Researcher: A leucine on a helix of the Pseudomonas type III effector AvrB4-1 is touched by several residues of our minibinder at once. That effector is our target.

The target sequence is: MGCISSKPQVMSPSSHYSSPDAEPATARTSHRRSARYGELSGPPAQTGLTYYQQSLIGVARWPDPQYNQDHLPHQMEYGRSFFDASRHAGAGIASGQVQAFSQLWALAQRWRSEAAGGDYKTFGEESERYPTYNHNPTTPLANQYAYILDRYRNRKDGEFCEDVEGVPMHEFPLRDNINGKRITLSTVVVSADPDANRYDSRYSAIRHLEAGEPFYIRHTFSADVPEVLAHVEELYNQALDASVSDSQALSILGEIHWWVANAMPDHRGSAAKTEFSVRAIAMARGMELPPMRHGKVADLEAMTTSREAFVRDYNNFFDR

The starting binder is: MVTYEELKRAIDKSPHYDLLEEEEIEYQGKPSTLFTLRGKIRPDMEIYIVIPADESDPEIIYDR

Computed backbone of the complex, before any changes:
């Protein structure tokens, strides 16, 4: 009875999800860890977010409302569960139980796998990109993602090339530097075939089989992901420095969000785990970030916007 | 309009996709054929093409 066409690309869980109890604050770990972790306040004892705001946490609200399910009870339960779980992870960061971004990422993976239920059990365990894979994963710019293509449809400033299949393309790579080394991250790829710019499904089926996928994001090369995540470890420690102001921390959280989204460490679920991680770090500092604004899909913004521009605008992603 | 035979021929001749599976399903209340396809060069890309038995136009589906 499953409907293979009913779900958008967003990795939403089933409507039922058990909310974990908050783990008790543990004894400080200052005897074996930096005293800086003992200086963080952790999540506020009482949240300042309304019940409705909590129901929107981690829930995608696409620019095209036909893809939005934020009004459905199971999505609202997922949002509240996301909020509770990220808050719990934040307490673990503040107490010193979670000491590295890699540990937070593993925690996010376990939570997301449980939230996905049976149909997504292998989601986090088999979705991880292996460093030995010599490829760039891709995400088609269709359906809920189609608004991204509108930004590129008429651009003439792309890099013209032929892919390994010999198909002419316009490419719009994001590039940045880690420790002086230039790295190519997400690339928006648009077919140079003028007929490929049509979205009409009647044309896209046969044309798609003949010409290949015409519009996609080519993600960061899988072998480069560990280097990006190593850089994120440095940002994680900076975001948790108690001497850093909340305004500075928010900028560092924008950096983390941008780098992890562009790394896309998992084939499926990276967006949810990225937002979970950022919200957990914020919670460890006592910062309760509101829901994302309607129509703001942060990981797609990260993959289509320079790091500087994304970080500059990051505070405006939240519905204040 | 695209017939089942035209679609099947396009799948068989595609330089970009391999057919993994063909199965009968119900899609939007109609008996339909589902083709599961994997990219030849991008093997982590799977797409699905559904053609209703009444041979109304096929639809590409990117996520199950």
């Amino acid at each position: 009875m499953g409907c293979i066409s009913s779900k958008p690309q967003v990795m939403s869980p089933s409507s039922h999800y058990s909310s974990p109890d908050a783990e008790p604050a543990t004894a400080r770990t200052s005897h074996r860890r930096s005293a800086r972790y003992g200086e963080l306040s952790g999540p506020p004892a009482q949240t300042g977010l309304t019940y409705y705001q909590q129901s929107l946490i981690g829930v995608a609200r696409w620019p095209d409302p036909q893809y939005n399910q934020d009004h459905l009870p199971h999505q609202m339960e997922y949002g509240r569960s996301f909020f509770d779980a990220s808050r719990h992870a934040g307490a673990g960061i503040a107490s010193g139980q979670v000491q590295a971004f890699s540990q937070l990422w593993a925690l996010a993976q376990r939570w997301r796998s449980e939230a996905a239920g049976g149909d997504y059990k292998t989601f986090g365990e088999e979705s991880e990109r292996y460093p030995t894979y010599n490829h760039n994963p891709t995400t088609p710019l269709a359906n809920q993602y189609a608004y991204i293509l509108d930004r590129y449809r008429n651009r003439k400033d792309g890099e013209f090339c032929e892919d390994v299949e010999g198909v002419p393309m316009h490419e719009f790579p994001l590039r940045d530097n880690i420790n002086g080394k230039r790295i190519t991250l997400s690339t928006v790829v648009v077919s140079a075939d003028p007929d490929a710019n049509r979205y009409d499904s009647r044309y896209s089926a046969i044309r798609h089989l003949e010409a290949g996928e015409p519009f996609y994001i080519r993600h960061t090369f899988s072998a480069d992901v560990p280097e990006v995540l190593a850089h994120v470890e440095e940002l994680y420690n900076q975001a948790l420095d108690a001497s850093v102001s909340d305004s500075q921390a928010l900028s560092i959280l924008g950096e983390i969000h941008w780098w992890v989204a562009n790394a896309m460490p998992d084939h499926r679920g990276s967006a949810a785990k990225t937002e979970f991680s950022v919200r957990a770090i914020a919670m460890a500092r006592g910062m309760e970030l509101p829901p994302m604004r309607h129509g703001k899909v942060a990981d797609l913004e990260a993959m289509t916007t320079s790091r500087e521009a994304f970080v500059r605008d990051y505070n405006n992603f939240f519905d204040r | 309009m695209v017939t089942y035979e035209e679609l099947k021929r396009a799948i068989d001749k595609s330089p970009h996709y391999d057919l993994l599976e063909e199965e009968e399903i119900e899609y939007q209340g109609k008996p339909s054929t589902l083709f599961t396809l994997r990219g030849k060069i991008r093997p982590d890309m799977e797409i699905y093409i559904v053609i209703p038995a009444d041979e109304s136009d096929p639809e590409i589906i990117y996520d199950r």

Modeller: That leucine is the target's L209. Every structure and binding effect here is a model's prediction and should not be taken as an experimental finding. Each variant is compared with its parent sequence, the best design up to that point.

Researcher: In the binder's first helix, E6 grazes the target's I206, and A10 grazes I206 and L209. True or false: with E6→R and A10→M, the binder no longer binds as well.

Modeller: True, it is predicted to bind far less well, and no reliable pose emerges. The long side chains may crowd the target helix, but neither substitution can be blamed individually.

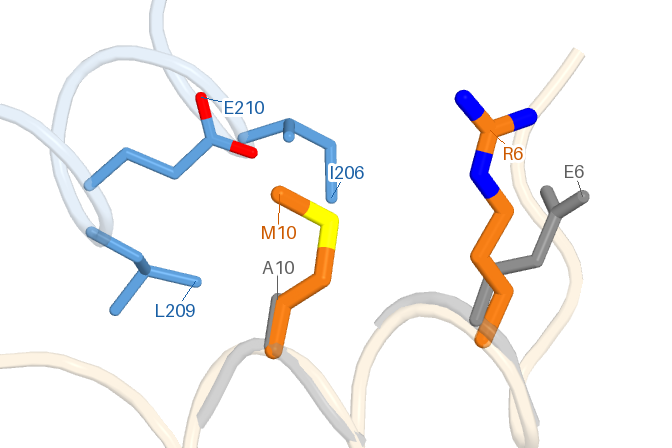
E6→R and A10→M near the target's I206, L209 and E210, with old side chains gray, new ones orange and target residues blue. Only one of the repeated predictions is pictured each time, with dashes for its possible hydrogen bonds; only those that persist from model to model count as bonds in the text.

Researcher: The binder's loop residue D44 rests against the target's P137. What is the expected affinity change for D44→E?

Modeller: A decrease. E44 finds no lasting contact, the binder shifts, and its Y62 stops packing against the target's E213. Extending a charged group toward a nonpolar proline probably offers little.

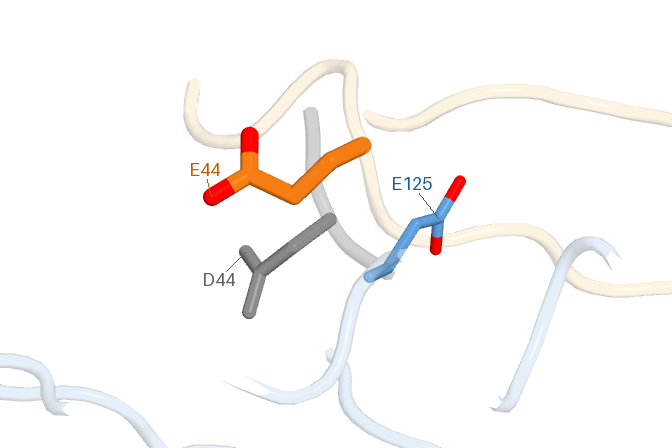
D44→E, shown with the target's E125.

Researcher: The binder's loop residue P15 brushes the target's L209 and E210. Y17, on its first strand, lies against H208 and L209 and hydrogen-bonds to H208. Do P15→Y and Y17→S together disrupt association?

Modeller: Yes, severely, in the prediction, and the binder cannot be placed with confidence. Serine is probably too small to cover that patch, and losing proline may loosen the loop. Either could be responsible.

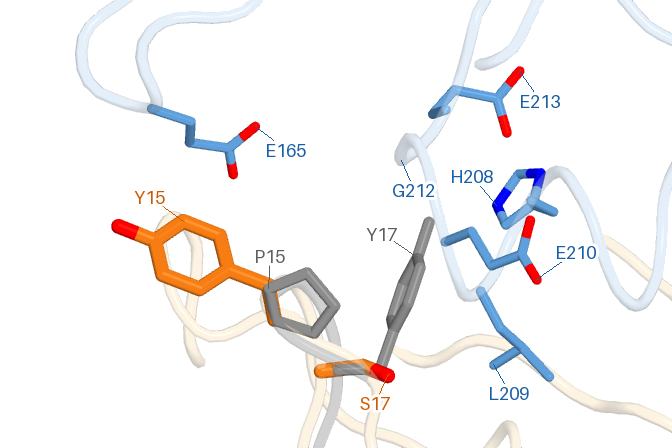
P15→Y and Y17→S near the target's H208, L209 and E210.

Researcher: I61, on the binder's fourth strand, has no persistent contact with the target. Should I61→Q be considered a downgrade?

Modeller: Yes, a predicted downgrade. Q61 makes no lasting contact either, yet the pose moves. The contacts don't explain this, though isoleucine may support the strand better.

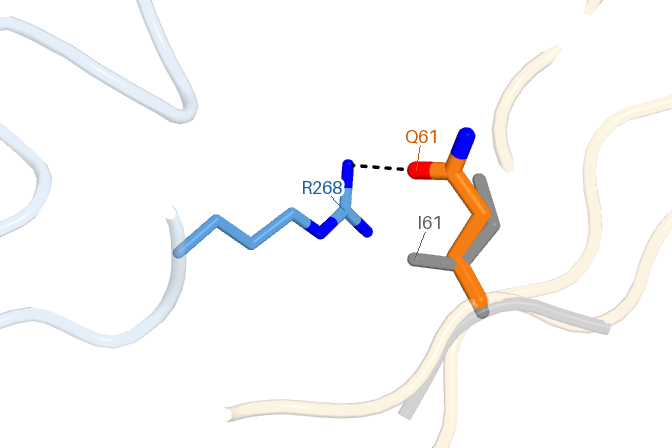
I61→Q, shown with the target's R268.

Researcher: The binder's loop residue M45 leans on the target's E213. If the M45→Q variant were built, would it beat the parent sequence?

Modeller: Probably not; they are predicted to be about even. The binder repositions, and Q45 just reaches the target's T138. The methionine's contact seems dispensable here, but the parent sequence stays unchanged.

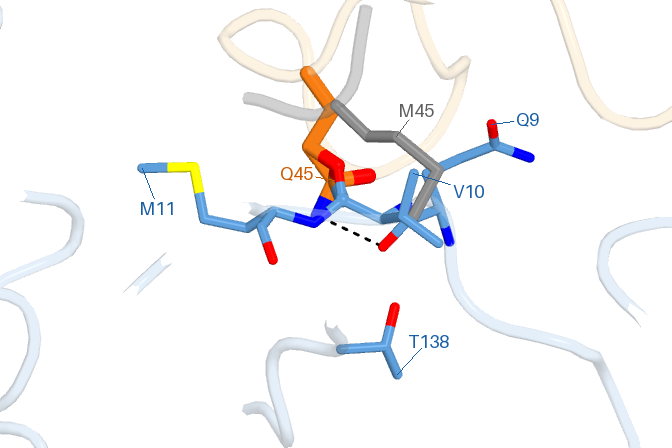
M45→Q with the target's Q9, V10, M11 and T138.

Researcher: The binder's Y62, in a loop, sits against the target's P140, A142 and E213, hydrogen-bonding to the last. True or false: with Y62→R, binding falls below that of the parent sequence.

Modeller: True, predicted binding is weaker, and the pose becomes uncertain. Arginine could in principle pair with glutamate, but it probably cannot replace a flat ring lying against proline and alanine.

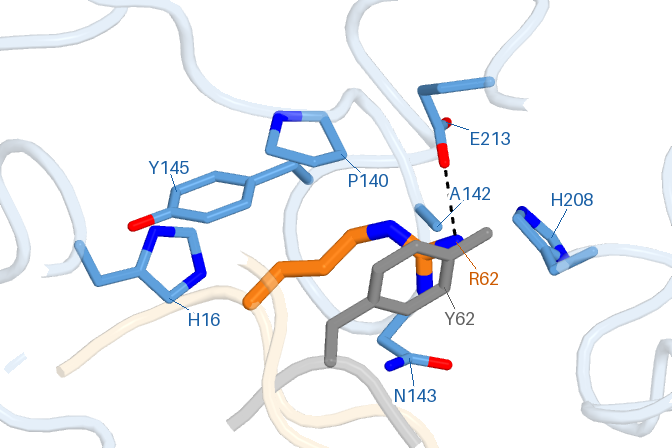
Y62→R near the target's P140, A142 and E213.

Researcher: The binder's loop residue R42 contacts the target's T138 and Y216, with a hydrogen bond to Y216. How is affinity expected to change with R42→Q?

Modeller: It is predicted to increase, so Q42 enters the parent sequence. Glutamine keeps only the T138 contact, so the contacts alone don't account for the gain. A shorter, neutral side chain may settle there more easily.

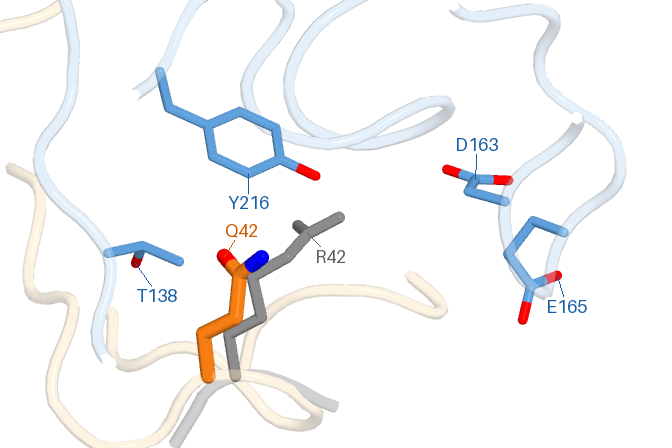
R42→Q with the target's T138, D163, E165 and Y216.

Researcher: The binder's loop residue H16 touches the target's E165, A211 and G212 and hydrogen-bonds to the A211 backbone. Does H16→Y disrupt association?

Modeller: No, association is predicted to improve, and Y16 is carried forward. It retains those neighbors, adds packing against the target's D163 and E210, and trades the backbone hydrogen bond for one to D163. The larger ring likely covers more surface while bringing its hydroxyl within reach of the aspartate.

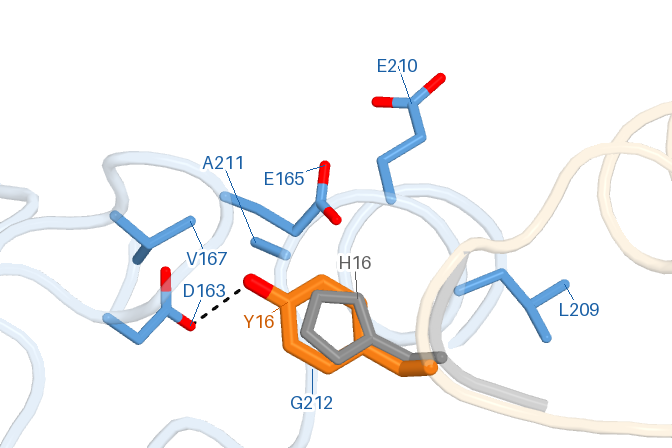
H16→Y with the target's D163, E165, E210, A211 and G212.

Researcher: The binder's Q42 now only skims the target's T138, while Y62 keeps its packing and its hydrogen bond to E213. Is Q42→E with Y62→F a downgrade?

Modeller: Yes, a large predicted downgrade, with an altered pose. E42 has no stable contact. F62 lies against the target's P140 and H208 but has no hydroxyl to offer E213. That lost bond could matter, as could a new negative charge near an acidic surface; this variant cannot separate them.

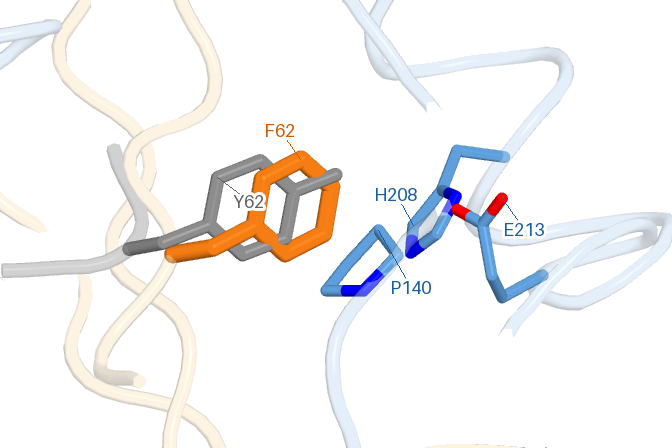
Y62→F with the target's P140, H208 and E213.

Researcher: Q42→R replaces that light T138 contact with the binder's original arginine, now alongside Y16. If built, would this variant beat the parent sequence?

Modeller: Probably not; it is predicted to fall far short. R42 meets the target's Y216, but the binder moves. Its I41 gains contacts with the target's D163 and E165, while Y16 loses D163 and P15 loses E165. This suggests that Y16 needs the pose that glutamine allows.

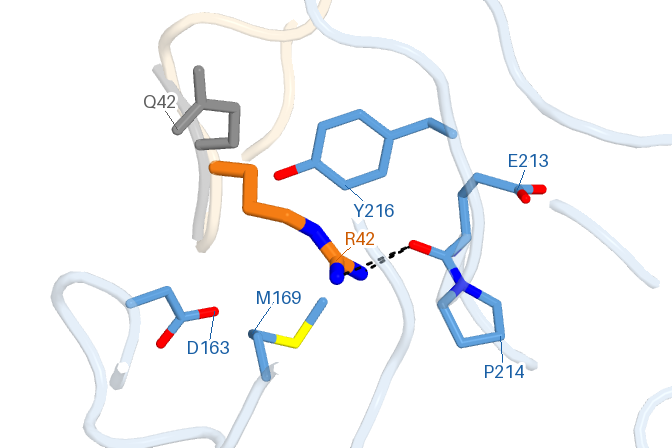
Q42→R with the target's D163, E213 and Y216.

Researcher: The binder's M45 currently touches the target's P140 and E213. True or false: with M45→H, the binder no longer binds as well.

Modeller: False; it is predicted to bind about as well, and M45 stays. Histidine holds on to P140 alone. Together with the glutamine result, this suggests a tolerant position.

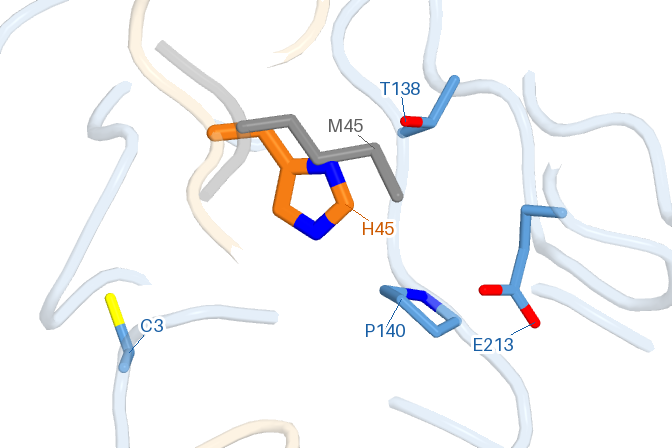
M45→H near the target's T138, P140 and E213.

Researcher: The binder's helical A10 now rests on the target's L209, and Y17 still contacts H208 and L209, hydrogen-bonding to H208. What affinity change is expected from A10→E with Y17→F?

Modeller: A large decrease. E10 touches the target's I206 but sits close to the similarly charged E210, and F17 keeps only L209. The pose changes, and the binder's Y16 loses D163. Charge repulsion and the missing hydroxyl are both plausible causes.

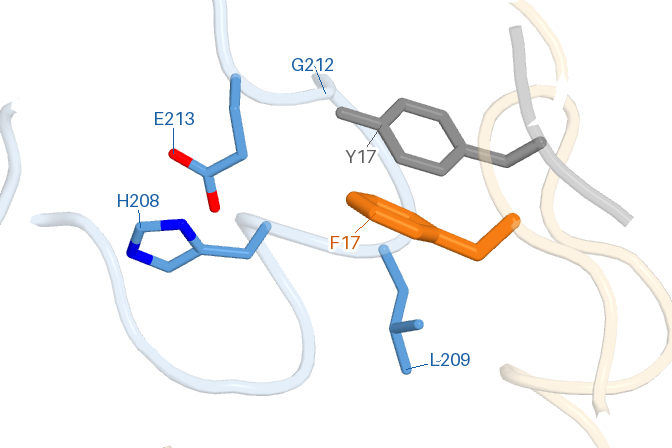
Y17→F with the target's H208, L209, G212 and E213.

Researcher: The binder's loop residue S14 nestles against the target's L209 and hydrogen-bonds to its backbone. Does S14→W disrupt association?

Modeller: Yes, the predicted disruption is severe, leaving no trustworthy pose. Serine can bring a hydroxyl right up to the backbone, where tryptophan probably has no room.

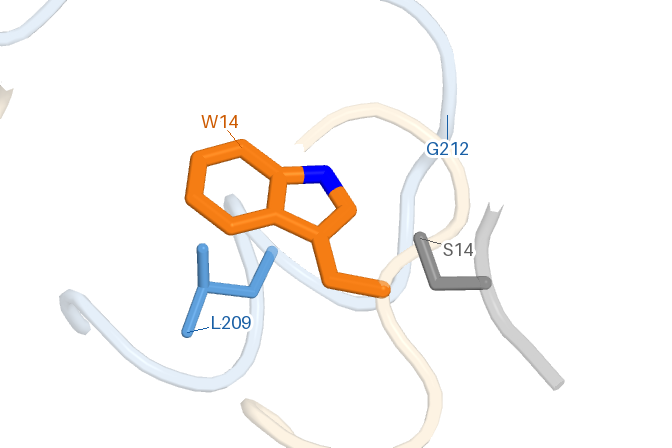
S14→W near the target's L209 and G212.

Researcher: In the binder's loops, Q28 makes no sustained target contact, and D44 now just grazes the target's S5 and H135. Should Q28→N with D44→M count as a downgrade?

Modeller: No, a predicted upgrade, and both join the parent sequence. N28 still makes no lasting contact, while M44 packs against the target's P137 and H267. The binder's Q42 also gains contact with G212, a hydrogen bond from its own backbone to T138, and another to the E213 backbone. Methionine plausibly suits those rings better than either acid and seats the loop, although neither substitution is tested alone.

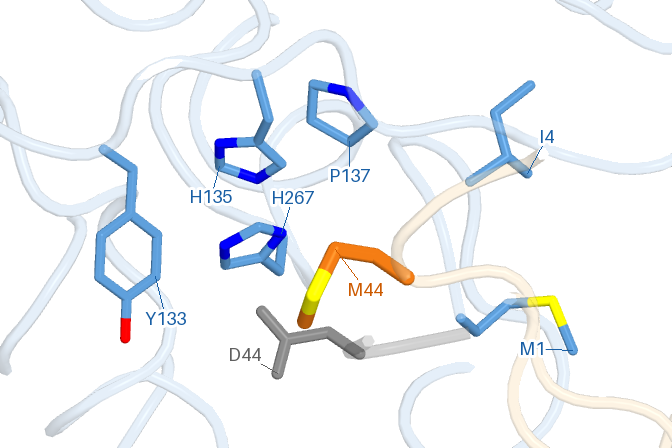
D44→M with the target's H135, P137 and H267.

Researcher: The binder's loop residue P58 contacts the target's A205, and I60, on the fourth strand, covers S204, A205 and H208. If built, would a variant with P58→K and I60→M beat the parent sequence?

Modeller: Probably not; predicted binding is far poorer, with no dependable pose. Two compact side chains become long and flexible, which may spoil the fit against the target helix.

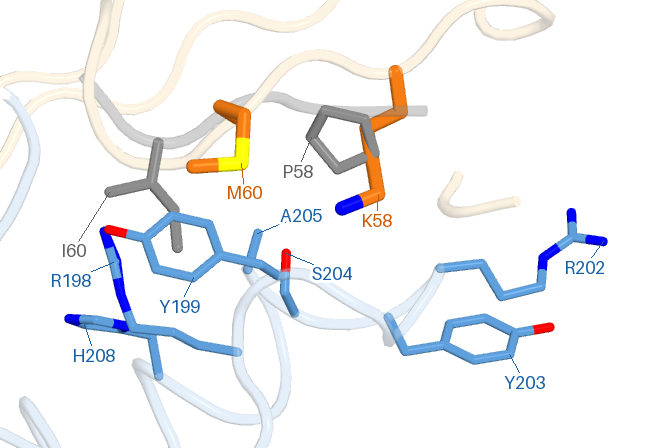
P58→K and I60→M near the target's S204, A205 and H208.

Researcher: Take I60→M alone, at that same patch of S204, A205 and H208. True or false: it binds less well than the parent sequence.

Modeller: True, far less well by prediction. M60 keeps A205 and H208 but loses S204. The binder's Y17 also stops packing against H208, and Q42 loses Y216 and its backbone bond to T138. Isoleucine's branched shape seems to brace the wider interface. Since this substitution is damaging by itself, the cost of P58→K remains unknown.

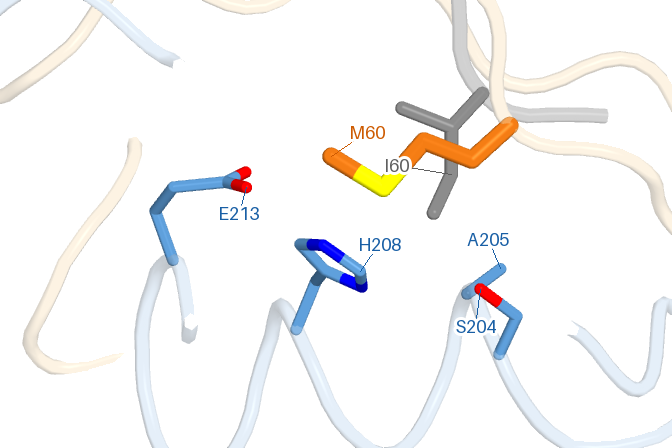
I60→M with the target's S204, A205, H208 and E213.

Researcher: Which design comes out best overall?

Modeller: The one carrying H16→Y, Q28→N, R42→Q and D44→M. It is predicted to bind far better than the start, with a confidently modelled interface.

Its sequence is: MVTYEELKRAIDKSPYYDLLEEEEIEYNGKPSTLFTLRGKIQPMMEIYIVIPADESDPEIIYDR

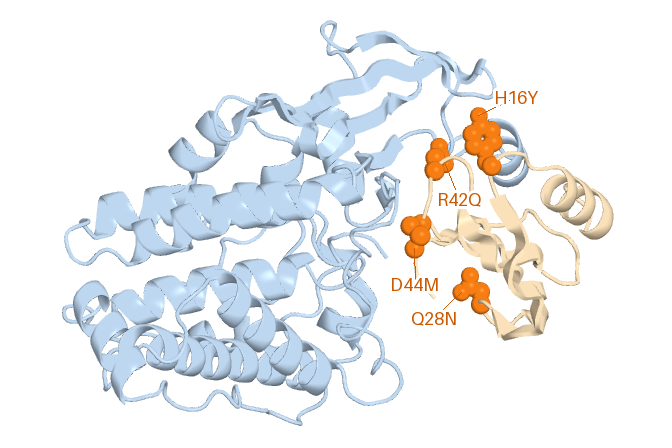
The final complex, with the target pale blue, the binder pale orange and the side chains that differ from the start as orange spheres.

Researcher: What does this target want from a binder?

Modeller: The predictions favor compact nonpolar packing along the target helix from S204 to L209. The binder's A10, I11 and I49 meet L209, a small S14 hydrogen-bonds to its backbone, Y17 covers H208 and L209, and a branched I60 sits against S204, A205 and H208.

Around that center, they favor tyrosine at binder position 16 to reach the target's D163, and tyrosine at 62 to lie on P140 and A142 and hydrogen-bond to E213 and R198. Position 42 does best with neutral glutamine beside T138, and 44 apparently with methionine against P137 and H267. Position 45 is forgiving.

They disfavor tryptophan at 14, methionine at 60, arginine at 42 or 62, glutamate at 44, and glutamine at 61, even though that position makes no steady contact. Larger or acidic residues at 10, glutamate at 42 and removal of the hydroxyl at 17 or 62 also look risky, though that evidence comes only from paired substitutions.